# Tuning an antibody Fv against UDP-N-acetylglucosamine kinase

The target is UDP-N-acetylglucosamine kinase from Candidatus Glomeribacter gigasporarum, possibly just one domain of it.

Target sequence: MRCVICAGPNGSGKTSMITAIAGSEVFSPDFQLIKTKKFVNPDEIANSLKTEFELPEQKHARERLAQQQAIMERRCLIDARESFAFETVMSHPSRISEMLLLKQNNYYLRIYFVSTSDPNINVARVAHRVESQTTTGHDVEPKKVVQRYWRSLQLLPKAIETADEIFIFDNSIWGADHPIPQASITDRGSHCMNPCKRG

The binding site is mostly helical, running from Pro93 to Gln104 and from Trp150 to Thr162, with strands and loops at its margins.

Starting Fv: VH: EVQLQQSGPELVKPGASVKMSCKASGYIFAFFSMHWVKQKPGQGLEWIGYIVALYGDSKYNEKFKGKATLTSDKSSSTAYMELSSLTSEDSAVYYCARDQKLSYWGQGTLVTVSA VL: DIVMTQSPATLSVTPGDRVSLSCRASQSGNLVIHWYRQKSHESPRLLIKYTKQSVSGIPSRFSGSGSGSDFTLSINSVEPEDVGVYYCQNDHIDSDTFGSGTKLEIK

Folding the sequences together gives this model.
């Protein structure tokens, strides 16, 4: 059984990382898992709830319910012993607790993690996406983007210690075709793919 | 291949401080937590805390807050623990161990607090 | 917060015996534990990770089981080199606590 996690702070370019995975022969099986019904995506769940939570002031309640439903869906998949994938900011310790549960249930855990060298890059990218929306712009506050950036990076070592494999990408360059691979780490050893500072 | 080499034995007086080291090799030091564990003679294992060199994050067992200080140096791949205000209760072997499941252990540093 | 209680405190066995070492948590839940053995005058060594997963280089006679608050390390045929003290450790994101230990002796 496999679990694939696409992780990283808001505005780091998880979608761009997924595209890079799709373009690689080594990672092609993981991309297929991401494309199937077995990809648990809280944003898609939140969008499906918009008809019940239409008002702007209900946005936080909708997002919270979507996160709870995503957790329940993943628990069902674990109980059914099915391979699956999911996306997360990974800014809360409960994601590490979930990874430990996966390991206890004999899952092979592979993590694709993307970040940038500077949280201000993330703030700028989130702001740029909000400006391009045609509907209401209930944006993520710059302080929250920065807070989640550091929380995600603080949890990254625990994810590294728990995963069977983790691939780390840097998406600091504005306008790059894809995030730059930085490192791969397995329980048998580590390999630096590009000797750049992590940030 | 992963190796944790700890500093040698320390004989120290009550009230003093001691700083011991744990030099790591065979992996990317910054990405893994380094844990510290106390074992008094003939007794069990007691978790002290950890440090992660990447951003200097640390967590301590409440019992050891104010007693132990964890630091690290990424450039030398070395973790450090300093014990302050030593008493006879601090006489023990102190281990470093890598990662949350304590996969690799150092050989231990014996600290003896004697008048 | 979580106390890990190991039993028995000492276990005297004959080579070839099948033995079980108990580790009980003070709270039930989705606990994950690891098992270690410490031989005399040596550092502890990881035997079983994530409650029941084998560790590379550890003999297959060692196995782990359990869930909730009750966990067991099993040795299906004890060998003389298995003498030592066995520890369980709670691996929870908020706490890392060791059990009291079980000393395994050969008669």
């Amino acid at each position: 059984m496999r679990c694939v996690i696409c992780a990283g702070p808001n505005g780091s370019g998880k979608t761009s990382m997924i595209t890079a995975i799709a373009g690689s022969e080594v990672f092609s099986p993981d991309f297929q898992l991401i494309k199937t019904k077995k990809f648990v995506n809280p944003d898609e769940i939140a969008n499906s709830l918009k008809t019940e939570f239409e008002l702007p002031e209900q946005k936080h309640a909708r997002e919270r319910l979507a996160q709870q439903q995503a957790i329940m869906e993943r628990r069902c998949l674990i109980d059914a012993r099915e391979s699956f994938a999911f996306e997360t900011v990974m800014s809360h310790p409960s994601r590490i607790s979930e990874m430990l549960l996966l390991k206890q249930n004999n899952y092979y855990l592979r993590i694709y993690f993307v970040s940038t060298s500077d949280p201000n890059i993330n703030v700028a990218r989130v702001a740029h996406r909000v400006e391009s929306q045609t509907t209401t712009g209930h944006d993520v506050e710059p302080k929250k983007v920065v807070q989640r950036y550091w929380r995600s990076l603080q949890l990254l070592p625990k994810a590294i210690e728990t995963a069977d494999e983790i691939f780390i990408f840097d998406n600091s360059i504005w306008g790059a075709d894809h995030p730059i691979p930085q490192a791969s780490i397995t329980d048998r050893g580590s390999h630096c793919m590009n000797p750049c500072k992590r940030g | 291949e992963v190796q944790l080499q700890q500093s040698g034995p320390e004989l120290v007086k009550p009230g003093a401080s001691v700083k011991m080291s744990c030099k790591a090799s065979g992996y990317i030091f910054a990405f893994f937590s380094m844990h510290w564990v106390k074992q008094k003679p003939g007794q069990g294992l007691e978790w002290i805390g950890y440090i992660v060199a990447l951003y200097g994050d640390s967590k301590y067992n409440e019992k050891f807050k104010g007693k132990a200080t964890l630091t690290s140096d990424k450039s030398s791949s070395t973790a450090y623990m300093e014990l302050s205000s030593l008493t006879s209760e601090d006489s023990a072997v102190y281990y470093c161990a890598r990662d949350q499941k304590l996969s690799y252990w150092g050989q231990g540093t014996l600290v003896t607090v004697s008048a | 917060d979580i106390v890990m209680t190991q039993s028995p405190a000492t276990l005297s066995v004959t080579p070839g015996d099948r033995v079980s070492l108990s580790c009980r948590a003070s709270q039930s839940g989705n606990l994950v534990i690891h098992w270690y053995r410490q031989k005399s005058h040596e550092s502890p060594r990881l035997l079983i990770k994530y409650t029941k997963q084998s560790v590379s280089g550890i003999p297959s006679r060692f196995s782990g089981s359990g869930s909730g608050s009750d966990f067991t390390l099993s040795i299906n045929s004890v060998e003389p080199e298995d003498v030592g003290v066995y520890y369980c450790q709670n691996d929870h994101i908020d706490s890392d606590t060791f059990g009291s230990g079980t000393k395994l002796e050969i008669k």

Numbering is sequential along each chain. Antibody residues are marked heavy or light, and unmarked residues belong to the target. Each variant is compared with the template, the best design up to that point. All structures and binding effects here are computed predictions, not experimental measurements.

## Heavy p.Gln100Phe

In CDR-H3, heavy p.Gln100Phe is expected to enhance affinity. Glutamine offers a backbone hydrogen bond to Glu161. Phenylalanine keeps it and lays its ring against Lys158 and Glu161, while light Asp91 gains a salt bridge to Lys158. Charged side chains have nonpolar stems, which probably suit the ring. This variant becomes the template.

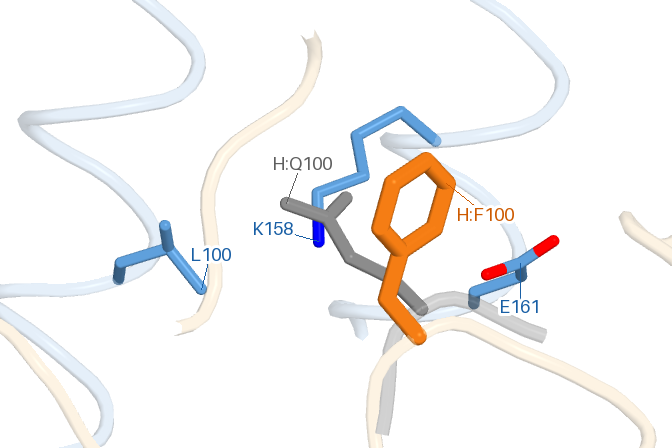
Heavy p.Gln100Phe beside Leu100, Lys158 and Glu161, with the old side chain gray, the new one orange and target residues blue. In every panel, a dashed line is a polar contact in that particular model; the discussion ignores those that don't recur across predictions.

## Light p.Thr51Phe

Light p.Thr51Phe, in CDR-L2, is predicted to destabilize the complex severely. Threonine nestles against Gln104 and hydrogen-bonds to it. Phenylalanine has no hydroxyl and may be too bulky, but the variant yields no reliable bound structure to check. Threonine stays.

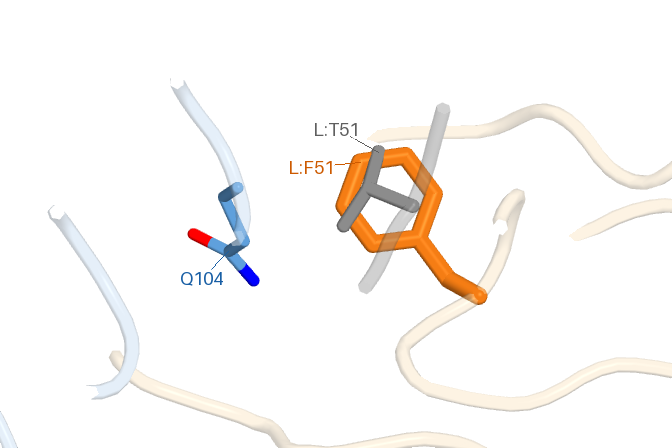
Light p.Thr51Phe with Gln104.

## Heavy p.Phe31Leu and heavy p.Tyr55Thr

Together, heavy p.Phe31Leu and heavy p.Tyr55Thr are predicted to be beneficial. In CDR-H1, leucine retains phenylalanine's contact with Ile160 but gives up Ile185. In CDR-H2, threonine covers Leu153 and Gln154 as tyrosine does, and adds a hydrogen bond to Gln154. Elsewhere, heavy Lys101 gains a backbone bond to Glu161 as heavy Ser33 loses its bonds there. Neither change can be credited alone, and both enter the template.

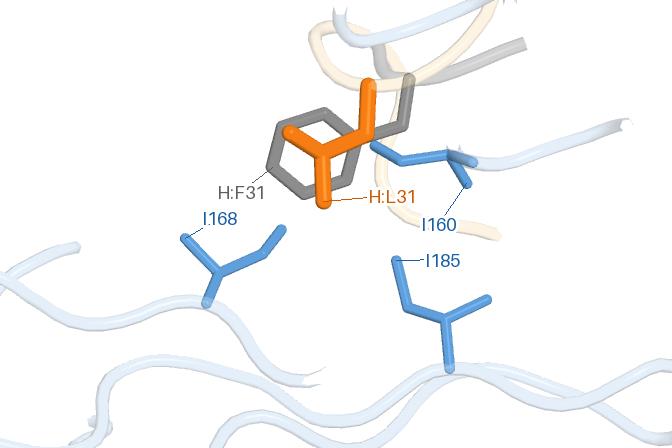
Heavy p.Phe31Leu with Ile160, Ile168 and Ile185.

## Light p.Leu31Asn and light p.Ile93Val

The pairing of light p.Leu31Asn with light p.Ile93Val is expected to reduce affinity. In CDR-L1, either residue merely grazes Gln104. In CDR-L3, isoleucine rests against Pro93, Leu155 and Lys158, whereas the shorter valine only brushes Pro93 and Ser97. Lost nonpolar contact is a plausible cause, though the changes are not separated. Neither is kept.

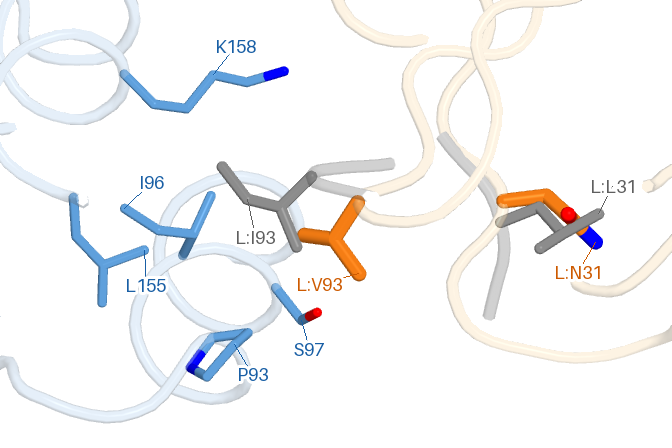
Light p.Ile93Val and light p.Leu31Asn, shown with Pro93, Ile96, Ser97, Leu155 and Lys158.

## Heavy p.Phe100Ser

Heavy p.Phe100Ser is predicted to be strongly deleterious. No dependable binding arrangement emerges, but serine is presumably too small and polar to replace the ring lying across Lys158 and Glu161. The template keeps phenylalanine.

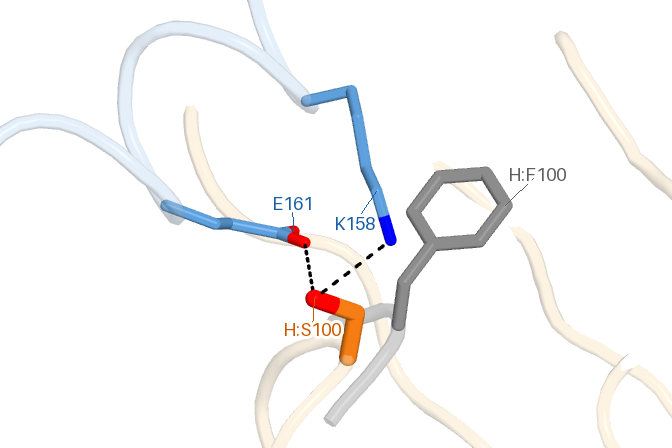
Heavy p.Phe100Ser with Lys158 and Glu161.

## Heavy p.Phe100Pro

With heavy p.Phe100Pro, affinity is expected to fall. Proline makes no lasting contact with the target and lacks an amide hydrogen to donate. The backbone bonds to Glu161 from this position and from heavy Lys101 both disappear. The contacts do not explain why proline fares less badly than serine. It is not adopted.

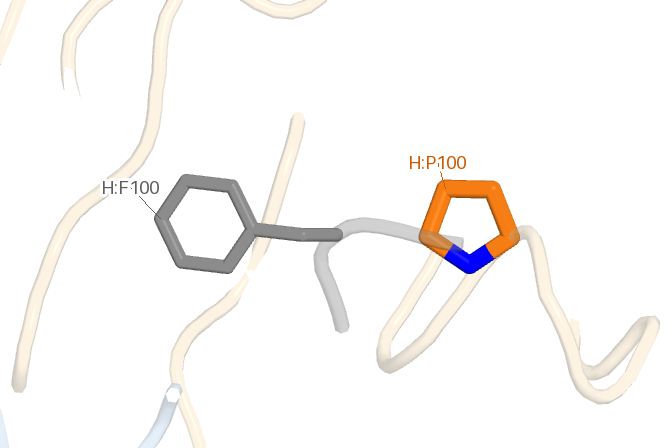
Heavy p.Phe100Pro, with the old binder laid onto the new pose and no target residue near enough to draw.

## Light p.Val32Ile

The CDR-L1 change light p.Val32Ile is predicted to destabilize the complex. Both side chains meet Leu100 and Gln104. Light Leu31 gains a backbone bond to Gln104, but light Thr51 and light Lys52 lose their close fit against it, and light Asp91 leaves Leu100. The extra carbon may nudge these neighbors away. Valine remains.

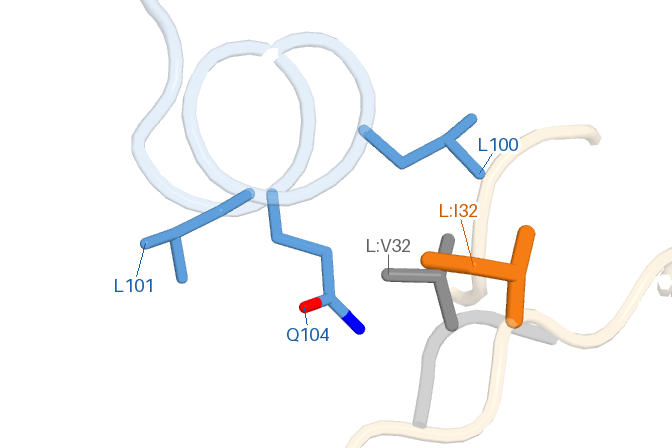
Light p.Val32Ile with Leu100, Leu101 and Gln104.

## Light p.Ile93Glu

Light p.Ile93Glu is expected to reduce affinity. Glutamate still touches Pro93 and forms hydrogen bonds to Ser97 and, through backbone, to Lys158. However, isoleucine's snug contact with Leu155 and Lys158 is gone. The new bonds apparently do not pay for placing a charge in a partly nonpolar patch, and the template stands.

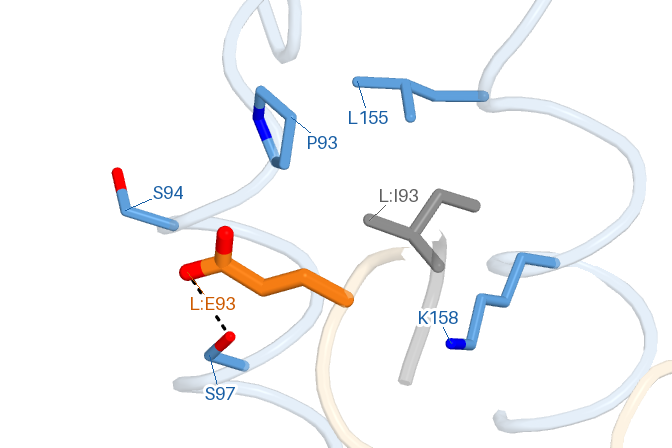
Light p.Ile93Glu with Pro93, Ser94, Ser97, Leu155 and Lys158.

## Light p.Tyr50Phe

Removing a CDR-L2 hydroxyl by light p.Tyr50Phe is predicted to be deleterious. The ring still lies against Leu100, Lys103 and Thr162, but the hydrogen bond to the Glu161 backbone is lost, and light Thr51 lets go of Gln104. The hydroxyl may therefore both anchor the ring and position its loop. Tyrosine is retained.

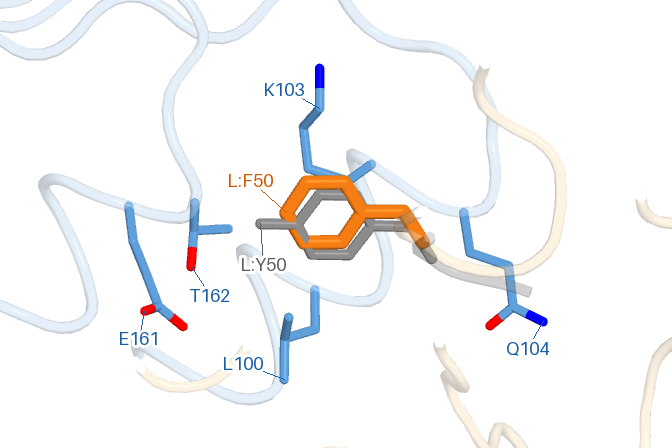
Light p.Tyr50Phe with Leu100, Lys103, Gln104, Glu161 and Thr162.

## Light p.Leu31Asn and light p.Asp94Ser

Combining light p.Leu31Asn and light p.Asp94Ser is expected to reduce affinity. The first position still only skims Gln104, and the second, in CDR-L3, engages the target with neither side chain, so local contacts offer no explanation. Farther off, heavy Ser33 regains its bonds to Glu161 while heavy Thr55 loses its bond to Gln154. Both changes are dropped.

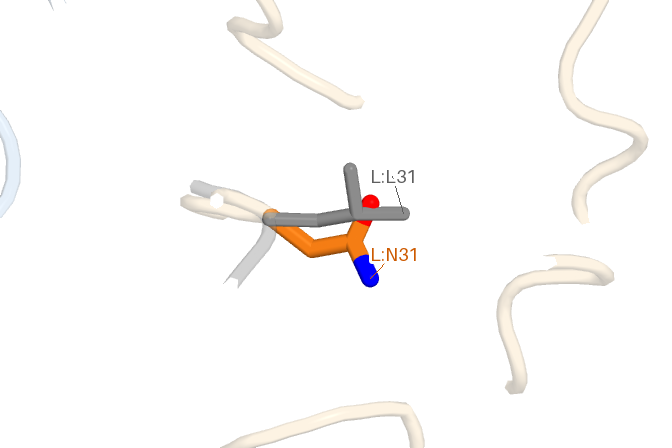
Light p.Leu31Asn, with no target residue close enough to be shown.

## Heavy p.Leu31Ala and light p.Asn30Leu

Heavy p.Leu31Ala with light p.Asn30Leu is predicted to destabilize the complex. Alanine scarcely reaches Ile160, which leucine covers, and heavy Phe32 loses that contact too. In CDR-L1, leucine meets Leu101 where asparagine has no steady partner. Uncovering Ile160 may outweigh this gain, and the template is unchanged.

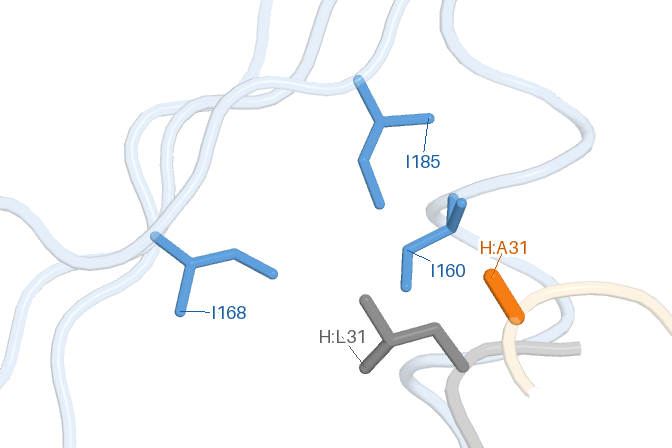
Heavy p.Leu31Ala with Ile160, Ile168 and Ile185.

## Heavy p.Leu102Met and light p.Asn30Glu

Heavy p.Leu102Met with light p.Asn30Glu is predicted to stabilize the complex. Neither leucine nor methionine at this CDR-H3 position holds a contact with the target. Glutamate, unlike asparagine, forms a salt bridge with Arg75, while heavy Ile28 slips off Ser190. The charge pair is the likelier benefit, although an indirect effect of methionine cannot be excluded. Both changes join the template.

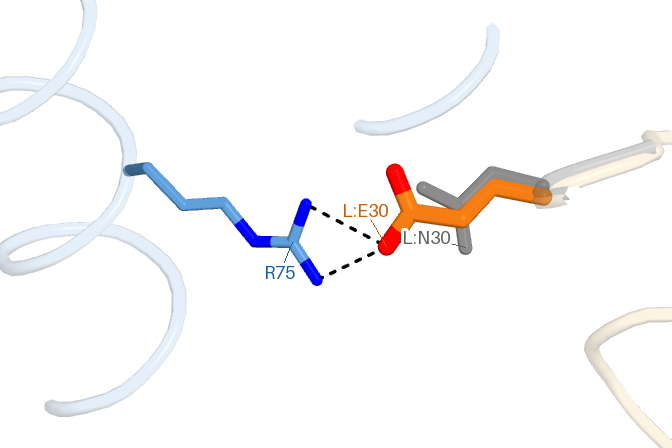
Light p.Asn30Glu with Arg75.

## Light p.Tyr50Val and light p.Ile93Thr

Affinity is expected to decline when light p.Tyr50Val accompanies light p.Ile93Thr. Valine touches Gln104 but abandons tyrosine's partners: Leu100, Lys103, Thr162 and the Glu161 backbone. Threonine keeps Lys158 but not Pro93 or Leu155. Either loss could be responsible, and neither change is carried forward.

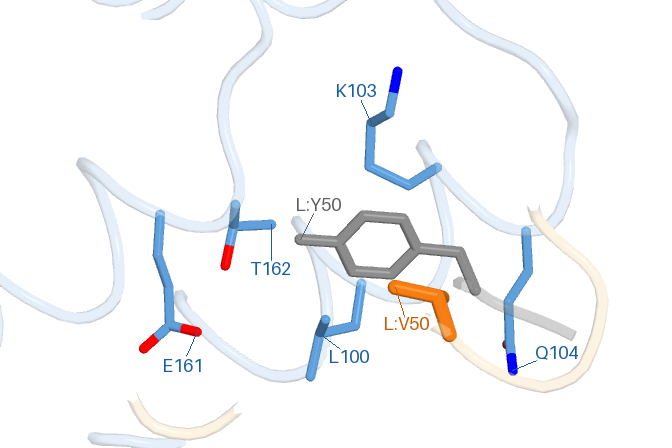
Light p.Tyr50Val with Leu100, Lys103, Gln104, Glu161 and Thr162.

## Heavy p.Phe100Gln and light p.Glu30Asp

The variant bearing heavy p.Phe100Gln and light p.Glu30Asp is predicted to be highly deleterious, and its placement on the target is uncertain. Restoring glutamine removes the ring from Lys158 and Glu161, undoing a change predicted to help. Aspartate keeps the charge but may be too short to reach Arg75. The pair is discarded.

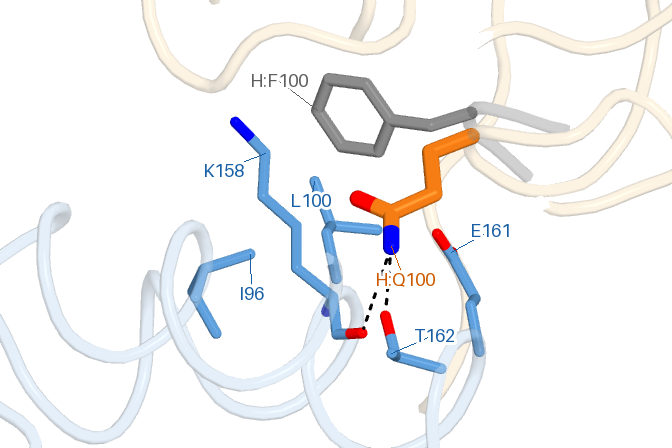
Heavy p.Phe100Gln with Ile96, Leu100, Lys158, Glu161 and Thr162.

## Heavy p.Phe100His and light p.Ile93Phe

Heavy p.Phe100His plus light p.Ile93Phe is expected to reduce affinity. Histidine preserves the contacts with Lys158 and Glu161 and adds a hydrogen bond to Thr162. The light-chain phenylalanine trades Leu155 for Ile96, and heavy Lys101 loses a backbone bond to Glu161. The contacts do not single out a cause. The template stays as it is.

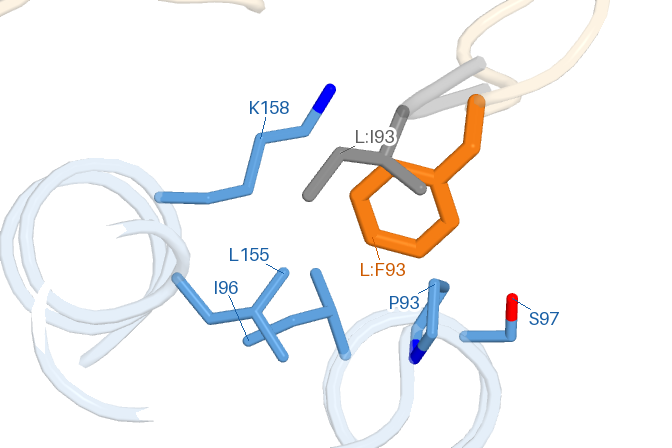
Light p.Ile93Phe with Pro93, Ile96, Ser97, Leu155 and Lys158.

## Heavy p.Phe100Asn and light p.Glu30Tyr

Together, heavy p.Phe100Asn and light p.Glu30Tyr are predicted to destabilize the complex sharply. Asparagine keeps the backbone bond to Glu161 and bonds to Thr162, but does not replace the ring's broad contact. Tyrosine only brushes Arg75 and cannot form a salt bridge. Heavy Leu54 and heavy Thr55 also leave Leu153. These losses probably compound, and neither change is kept.

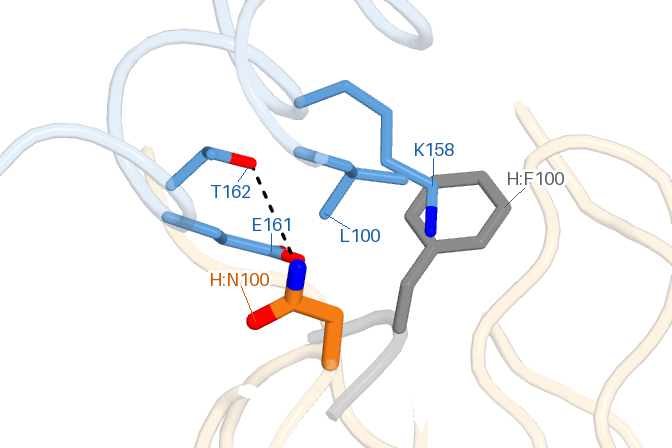
Heavy p.Phe100Asn with Leu100, Lys158, Glu161 and Thr162.

## Light p.Tyr50Glu

Light p.Tyr50Glu is predicted to be deleterious. Glutamate lies against Lys103 without forming a salt bridge, and relinquishes Leu100, Thr162 and the Glu161 backbone. Light Gln53 gains a hydrogen bond to Asn106, apparently too little to compensate. Tyrosine stays.

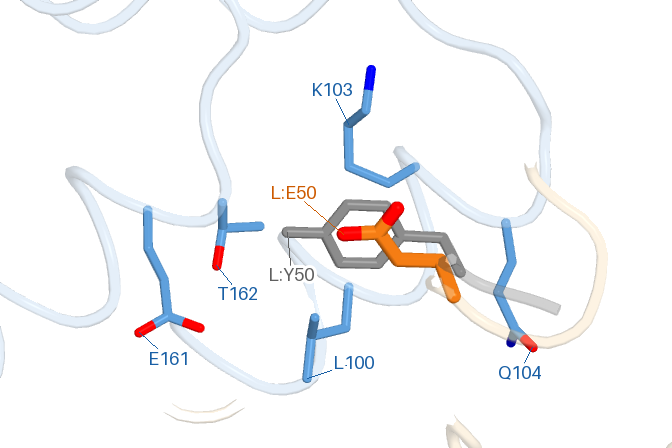
Light p.Tyr50Glu with Leu100, Lys103, Gln104, Glu161 and Thr162.

## The resulting design

The best design carries heavy p.Phe31Leu, p.Tyr55Thr, p.Gln100Phe and p.Leu102Met, together with light p.Asn30Glu. It is expected to have much higher affinity than the starting Fv, and its interface is modelled with confidence.

Final Fv: VH: EVQLQQSGPELVKPGASVKMSCKASGYIFALFSMHWVKQKPGQGLEWIGYIVALTGDSKYNEKFKGKATLTSDKSSSTAYMELSSLTSEDSAVYYCARDFKMSYWGQGTLVTVSA VL: DIVMTQSPATLSVTPGDRVSLSCRASQSGELVIHWYRQKSHESPRLLIKYTKQSVSGIPSRFSGSGSGSDFTLSINSVEPEDVGVYYCQNDHIDSDTFGSGTKLEIK

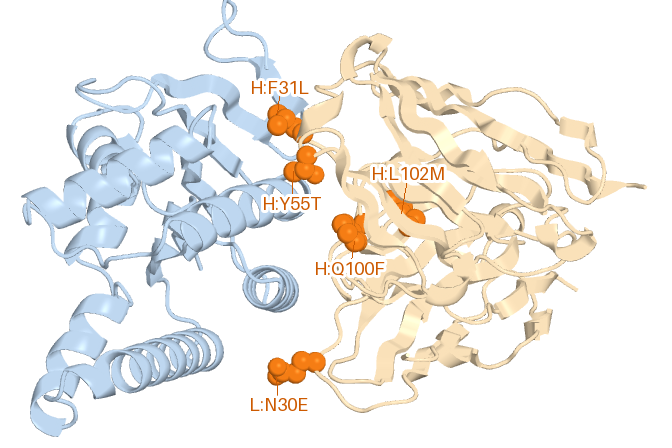
The whole final complex, with the target pale blue, the binder pale orange and side chains that differ from the start as orange spheres.

## What the target wants from a binder

At the center, the predictions favor phenylalanine at heavy 100, lying across Lys158 and Glu161, with backbone hydrogen bonds tying CDR-H3 to Glu161. Light Tyr50 contributes both a ring against Leu100, Lys103 and Thr162 and a hydroxyl for the Glu161 backbone. Compact light Val32 and light Thr51 suit Gln104, and light Ile93 fits Pro93, Leu155 and Lys158.

Around this core, the favored design has leucine at heavy 31 against Ile160, threonine at heavy 55 bonded to Gln154, and glutamate at light 30 paired with Arg75. Each arrived with a second change, so its individual value is less certain.

The predictions argue against small or polar replacements and proline at heavy 100, added bulk at light 32 or 51, loss of the light 50 hydroxyl, and charge at light 93. An extra hydrogen bond does not appear to repay the loss of a well-fitted nonpolar contact on this surface.